Designing a nanobody against a Nannocystis cupin protein

How can one binder suit a surface where nonpolar side chains lie beside charged and polar ones? Covering the first kind releases water favorably, whereas burying the second usually calls for new polar partners. A cupin domain-containing protein from Nannocystis poses this problem for a nanobody (VHH).

The target sequence, possibly one domain of the protein: MKIGHGPPSQRQDLFGGHGEVLVWDLLAGQSAPPFTSVLSCVLAAGGHVGRHVQQRDSEIVIGLTGCGEAIVDGRVLPFGPGSVVFLPFRSSLELRNERTDAPLRYLIVKATPAGESSATG

The starting nanobody: DVQLVESGGGLVQPGGSLRLSCAASGRNFRDRTYGWFRQAPGKAREFVVAIDQFGFAEDAVSLEGRFTISRDNAKNTVYLQINSLRPEDTAVYYCASLILTRSMRPTTEESYKYWGQGTLVTVSS

Structure prediction before any mutation:
Amino acid sequence: MKIGHGPPSQRQDLFGGHGEVLVWDLLAGQSAPPFTSVLSCVLAAGGHVGRHVQQRDSEIVIGLTGCGEAIVDGRVLPFGPGSVVFLPFRSSLELRNERTDAPLRYLIVKATPAGESSATG
Amino acid sequence: DVQLVESGGGLVQPGGSLRLSCAASGRNFRDRTYGWFRQAPGKAREFVVAIDQFGFAEDAVSLEGRFTISRDNAKNTVYLQINSLRPEDTAVYYCASLILTRSMRPTTEESYKYWGQGTLVTVSS
Repeated sequence: MKIGHGPPSQRQDLFGGHGEVLVWDLLAGQSAPPFTSVLSCVLAAGGHVGRHVQQRDSEIVIGLTGCGEAIVDGRVLPFGPGSVVFLPFRSSLELRNERTDAPLRYLIVKATPAGESSATG
Repeated sequence: DVQLVESGGGLVQPGGSLRLSCAASGRNFRDRTYGWFRQAPGKAREFVVAIDQFGFAEDAVSLEGRFTISRDNAKNTVYLQINSLRPEDTAVYYCASLILTRSMRPTTEESYKYWGQGTLVTVSS
């Protein structure tokens, strides 16, 4: 699977935010433990992914293009090409696209916590 | 069509923990959103937590993070972990499923098309 290949799924106002998020599933149904998700995402111009808390899996968010902010446990960090944000269990994340004229593109990797790779919950 | 079978309910002491399972059958497990709802005696059914096909999860704020959802796509199973159990958590817990569209919210009970028959959780005083 290649980034941007095929039709995305769409979400509107994700986590109580604003604007459209396009999502591609890069695992494409494959099993790849300990990874539970590998996603490519596009947050529309001026968009906002609302604050949400990691349930079980750890998450890494990697900036590809665009310019915005990641709010991690209340701390505002610049987020753009080459940014890497690590979110362990119970960490919160919010994303803001600061550009009104360009999308914010990023990757998400989710993995089971250490010691739980063969079990769920 | 989808069939959902909950298990793992029972009697627990306050402060304890319990894990509920929801075995899903039918097509397209990986593409579906799953939610947990609960209904206490004499009350309306209420949203607890949901997880979509991407692992995006949302819980009811009033439950203070005590309820955690996960899914295992290889086993076609969704789990609800309940921690720090309180007597007010006594309820029948239902697993439910929908295919989430662009404008739907997974918190809205009326969006869910398929429902299990529920599993009773009783928290002794």

Every structure here, and every gain, loss or neutral effect, is a computational estimate rather than a measurement. Numbering is sequential along each chain and follows no antibody scheme. All edits are to the nanobody, and each candidate is compared with the parent sequence, the best design so far.

Q: What do R102K and M104S, both in CDR3, do together?

A: They are computed to be favorable, and both enter the parent sequence. R102 hydrogen-bonds to target Q10 and Q12 and forms a salt bridge with target E20, while K102 only grazes Q10. Position 104 has no lasting contact with either side chain. The contacts do not explain the gain.

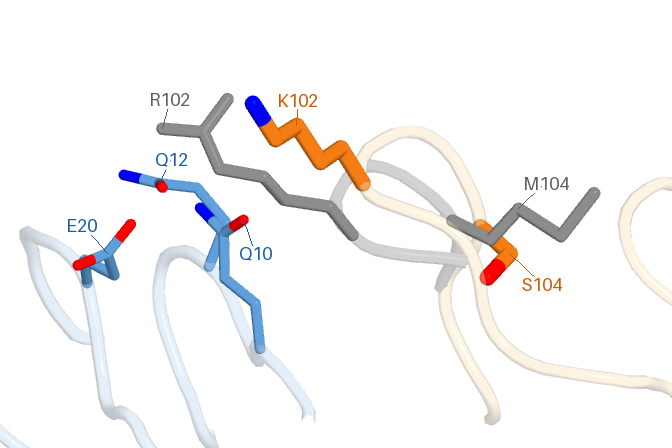
R102K and M104S near target Q10, Q12 and E20, with old side chains in gray, new ones in orange and target residues in blue. These views use one predicted model apiece and draw its polar contacts as dashes; some don't hold up in repeat predictions, and the text doesn't count them.

Q: How does D52N in CDR2 fare?

A: It is predicted to weaken binding greatly and is dropped. D52 forms a salt bridge with target R11, and with asparagine the nanobody cannot be placed reliably. The two side chains are nearly the same size, which suggests that the negative charge is what matters.

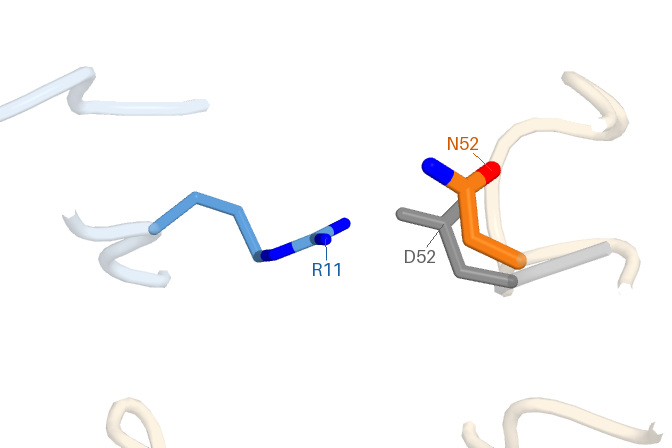
D52N laid onto the parent's pose, beside target R11.

Q: What follows from F54L in CDR2 with K102R in CDR3?

A: This candidate scores far below the parent sequence, which stays. F54 rests against target S9, V23 and L39 and makes a backbone hydrogen bond to target S37; the edited complex has no dependable geometry. Since the starting design docks with R102, losing the aromatic ring is the likelier cause, though it is not isolated.

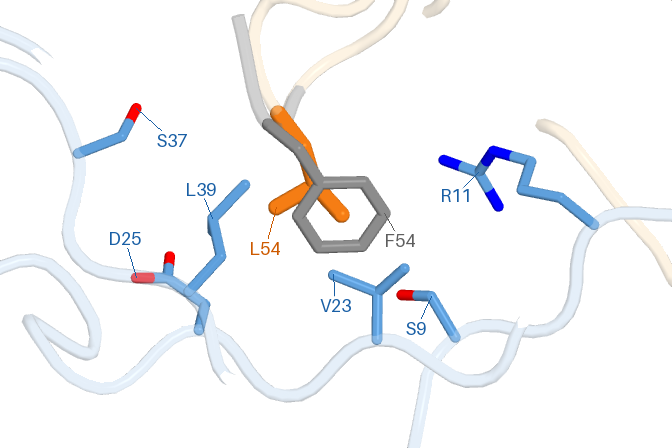
F54L among target S9, R11, V23, S37 and L39.

Q: What if CDR2 takes D52G, F54Y and F56P at once?

A: The set is predicted to destabilize the complex severely and is discarded. In the parent sequence, F56 covers a hydrophobic patch of target L14, F15, V23, L39 and I108. The edits remove that ring and the charge facing target R11, and add a hydroxyl at 54. No clear binding mode emerges, and any of the three could contribute.

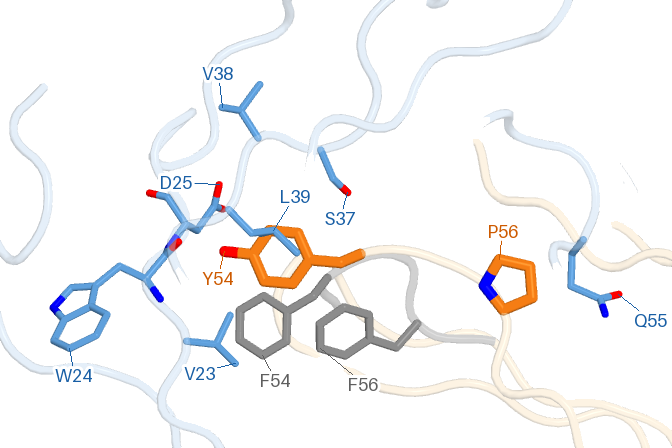
F54Y and F56P laid onto the parent's pose, near target V23, D25, S37, L39 and Q55.

Q: How do F54G and F56Y in CDR2 combine with P106V in CDR3?

A: Computed binding goes down sharply, so none is kept. Glycine strips away the ring at 54, tyrosine brings a polar group to the residue that covers the hydrophobic patch, and valine replaces a proline that brushes target R11. Poorer nonpolar packing is a plausible reason, but the new arrangement is too uncertain to confirm it.

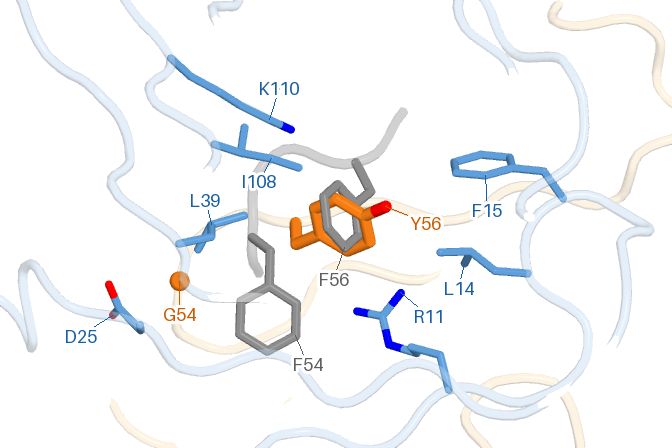
F56Y and F54G with target R11, L14, F15, L39 and I108.

Q: What is the effect of F56W in CDR2?

A: It is computed to be strongly unfavorable here, and F56 stays. Tryptophan keeps the phenylalanine's partners and also reaches target C41 and K110, while the nanobody's framework residue T68 loses contact with target Q55. The larger ring may shift how this particular parent sits, so touching more residues need not mean fitting better.

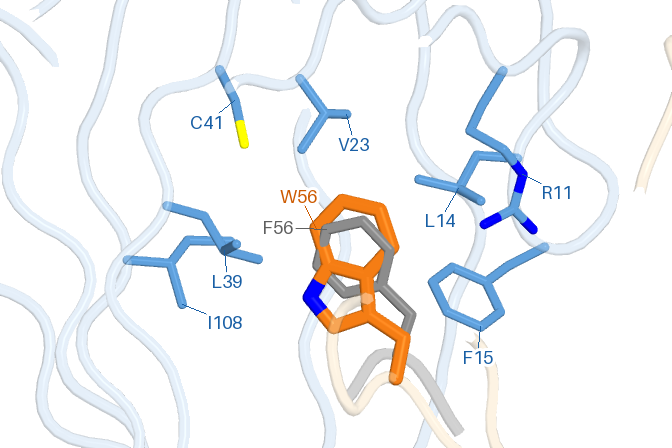
F56W amid target L14, F15, V23, L39, C41 and I108.

Q: What comes of D52N and F56I in CDR2 plus L100K in CDR3?

A: The candidate scores far below the parent sequence and is set aside. D52 and L100 both contact target R11, so the edits remove a negative partner and introduce a like charge, while also taking the ring off the hydrophobic patch. No trustworthy placement results. D52N is very costly alone, so the other two cannot be judged.

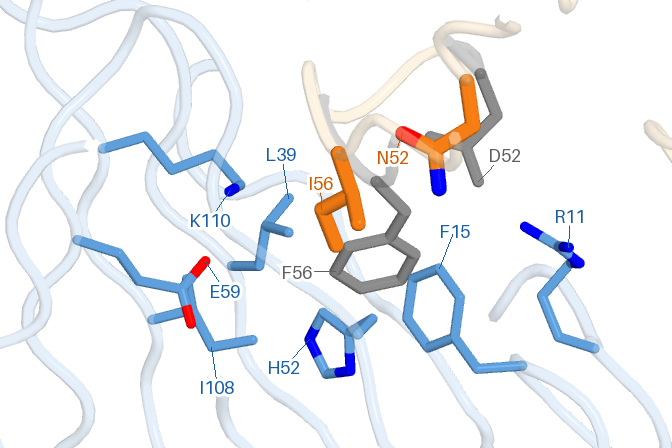
F56I and D52N laid onto the parent's pose, near target R11, F15, L39 and I108.

Q: Which way does G55H in CDR2 move the prediction?

A: It is predicted to strengthen binding and is carried forward. Glycine only skims target S37 and K110, whereas histidine lies against target T36 and K110. A side chain between the two phenylalanines seems to use surface that glycine leaves uncovered.

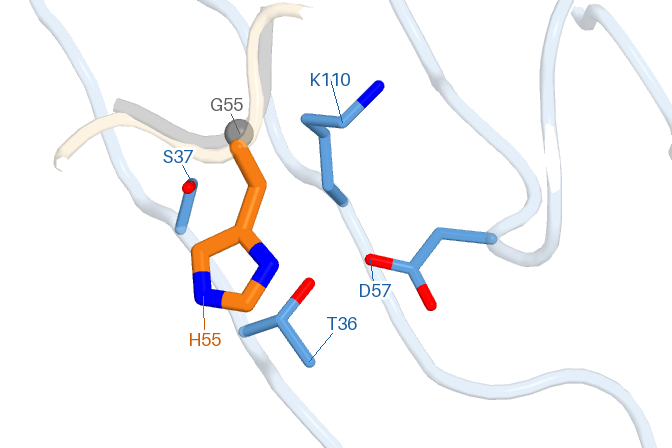
G55H beside target T36, S37, D57 and K110.

Q: What does Q53K in CDR2 do?

A: Computed binding is about unchanged, and the parent sequence keeps Q53. Glutamine hydrogen-bonds to target R11, while lysine makes only a glancing contact with target S9. That hydrogen bond appears to add little.

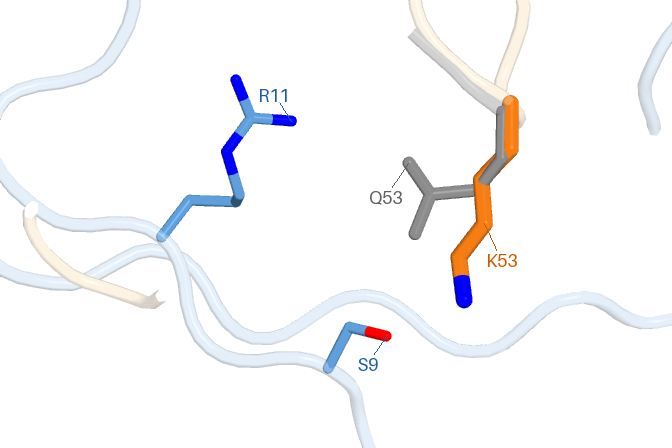
Q53K near target S9 and R11.

Q: How about D31E in CDR1 with S103T and S111N in CDR3?

A: Together they are predicted to stabilize the complex, and all three join the parent sequence. Positions 31 and 111 make no consistent contact before or after, and T103 gains a light touch on target Q12. Its neighbor K102 now settles against Q12 and pairs with it through a backbone-to-backbone hydrogen bond. The loop may be better seated, but no single edit can be credited.

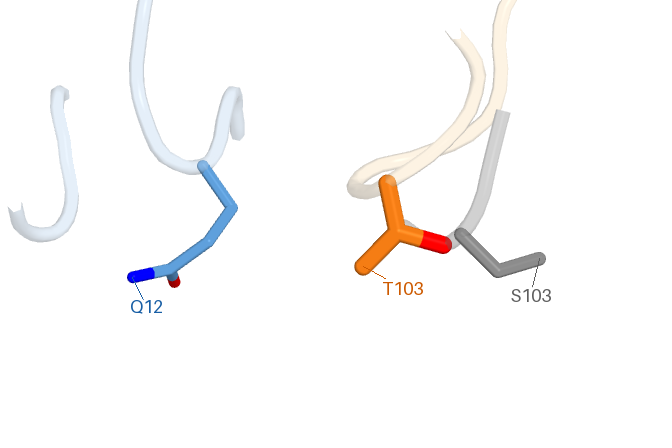
S103T beside target Q12.

Q: What happens when Q53K is paired with E109P in CDR3?

A: The pair scores about level with the parent sequence and is not adopted. Position 53 trades its hydrogen bond to target R11 for one to target S9, and the nanobody's L100 also loses contact with R11. Position 109 has no regular partner either way. Again, 53 seems able to take either polar side chain.

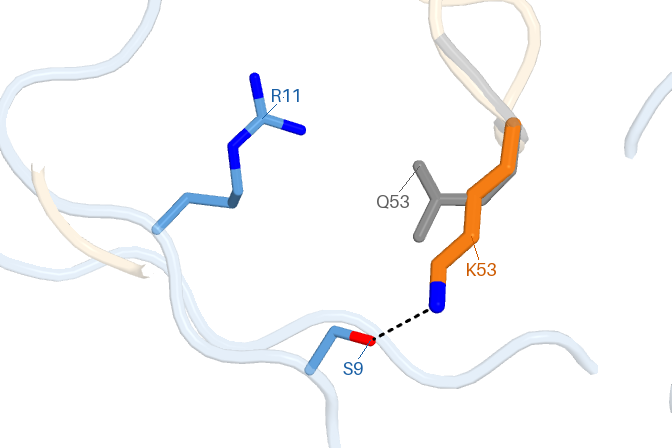
Q53K with target S9 and R11.

Q: What results from F56W alongside L98G and T101G in CDR3?

A: The computed effect is roughly neutral, so the parent sequence stands. W56 covers the hydrophobic patch and adds target C41. Position 98 remains without a stable contact, and G101 loses threonine's faint one with target Q10. Elsewhere, the nanobody's T103 closes on target Q12, while its D72 and L100 leave target T120 and R11. Gains and losses may cancel.

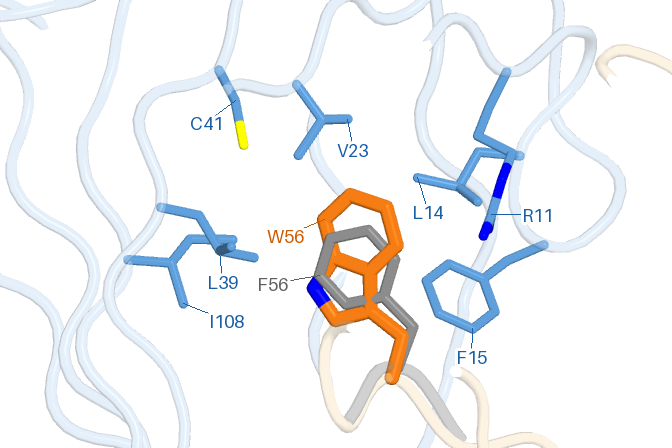
F56W near target L14, F15, V23, L39, C41 and I108.

Q: How does S104D in CDR3 compare?

A: It is predicted to leave binding much the same, and S104 remains. Neither side chain engages the target persistently, which probably explains why the added charge matters little.

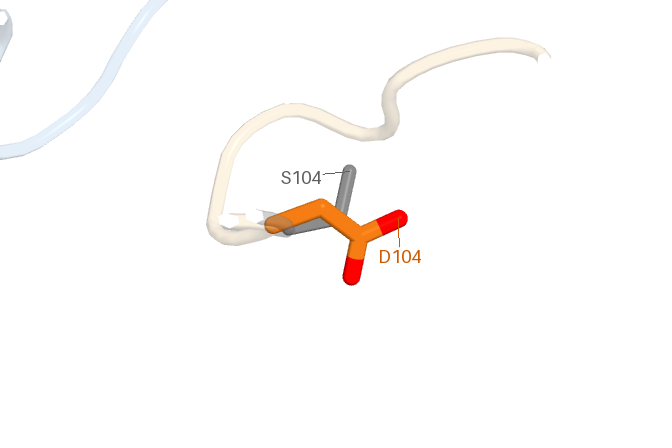
S104D, with no target residue close enough to be drawn.

Q: What do H55G in CDR2 and K102R and T103S in CDR3 produce?

A: Computed binding goes down, and the edits are rejected. In this parent, H55 lies against target T36, K110 and G121 and hydrogen-bonds to the backbones of T36 and G121; glycine merely brushes target S37 and K110. R102 keeps lysine's backbone bond to target Q12 and salt bridge to target E20, and position 103 still grazes Q12. The nanobody's Q53 loses its bond to target R11. Removing histidine is the likeliest cause, given the result of G55H alone.

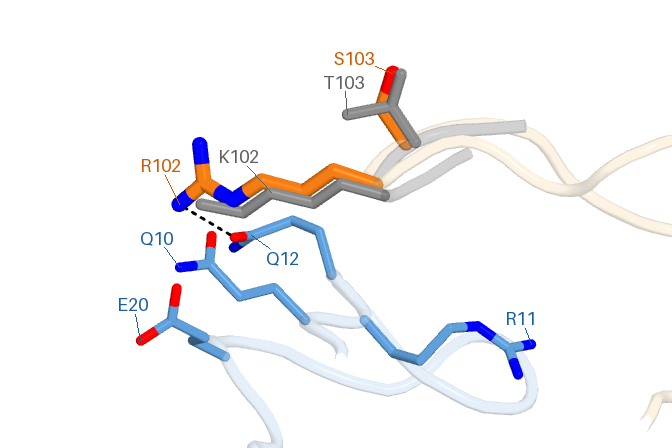
K102R and T103S with target Q10, R11, Q12 and E20.

Q: Where do H55Y, F56Y and D59G, all in CDR2, leave the design?

A: They are predicted to weaken binding markedly and are not retained. They replace the hydrogen-bonding histidine, add a hydroxyl to the ring on the hydrophobic patch, and remove an aspartate that just reaches target Q55. The candidate finds no convincing position on the target. Both candidates with Y56 fare badly, but neither isolates it.

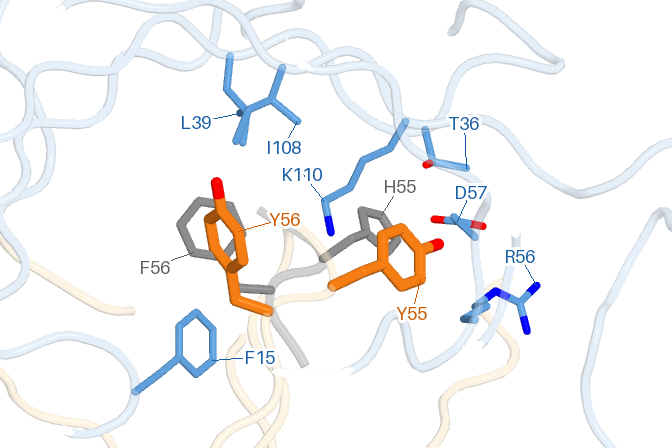
F56Y and H55Y near target F15, T36, L39, I108 and K110.

Q: What does F56W alone do in the current parent sequence?

A: It scores about the same, so F56 is kept. Tryptophan again adds target C41 to the hydrophobic contacts, while the nanobody's D72 and L100 lose target T120 and R11. This time its T68 contact is not lost. The earlier large penalty thus appears to depend on the surrounding sequence, though which intervening edit relieves it is unknown.

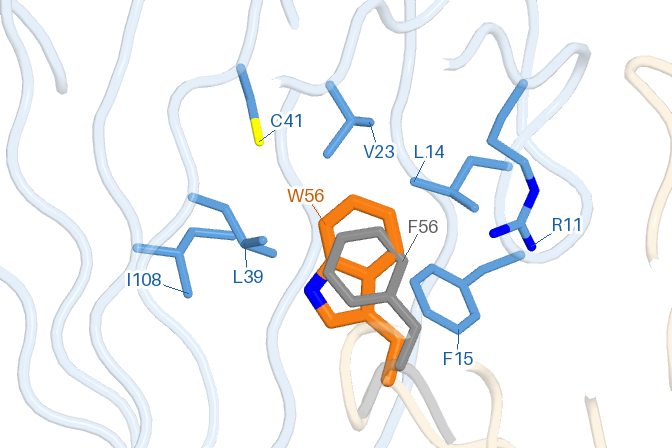
F56W beside target L14, F15, V23, L39, C41 and I108.

The best design overall carries D31E, G55H, R102K, S103T, M104S and S111N. It scores far above the start, and its interface is predicted with confidence.

Its sequence: DVQLVESGGGLVQPGGSLRLSCAASGRNFRERTYGWFRQAPGKAREFVVAIDQFHFAEDAVSLEGRFTISRDNAKNTVYLQINSLRPEDTAVYYCASLILTKTSRPTTEENYKYWGQGTLVTVSS

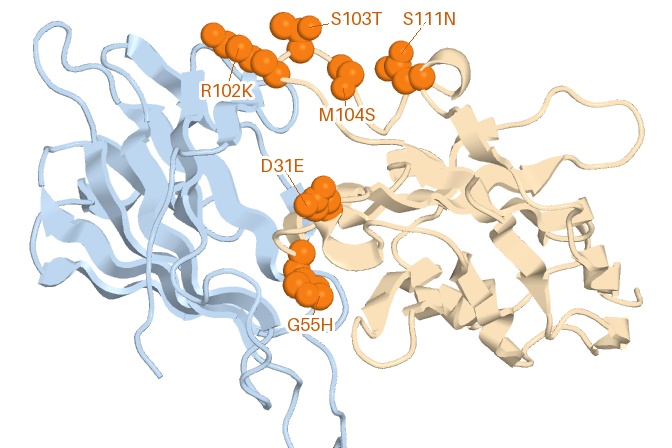
The whole final complex, with the target in pale blue, the nanobody in pale orange and side chains that differ from the start as orange spheres.

The predictions favor an interface centered on CDR2. They call for a negative charge at nanobody position 52, opposite target R11, and histidine at 55, against target T36, K110 and G121. They also favor phenylalanines at 54 and 56 over the nonpolar surface around target V23 and L39, although 54 is only ever edited in combination. In support, CDR3 sets K102 along target Q10, Q12 and E20, and the framework meets target Q55, R56 and A119 to G121.

Nanobody positions 53 and 104 tolerate the polar replacements tried. Tryptophan at 56 is neutral at best and can be very costly. The predictions argue against neutralizing D52, returning 55 to glycine, or using combinations that remove the rings at 54 and 56 or add hydroxyls to them.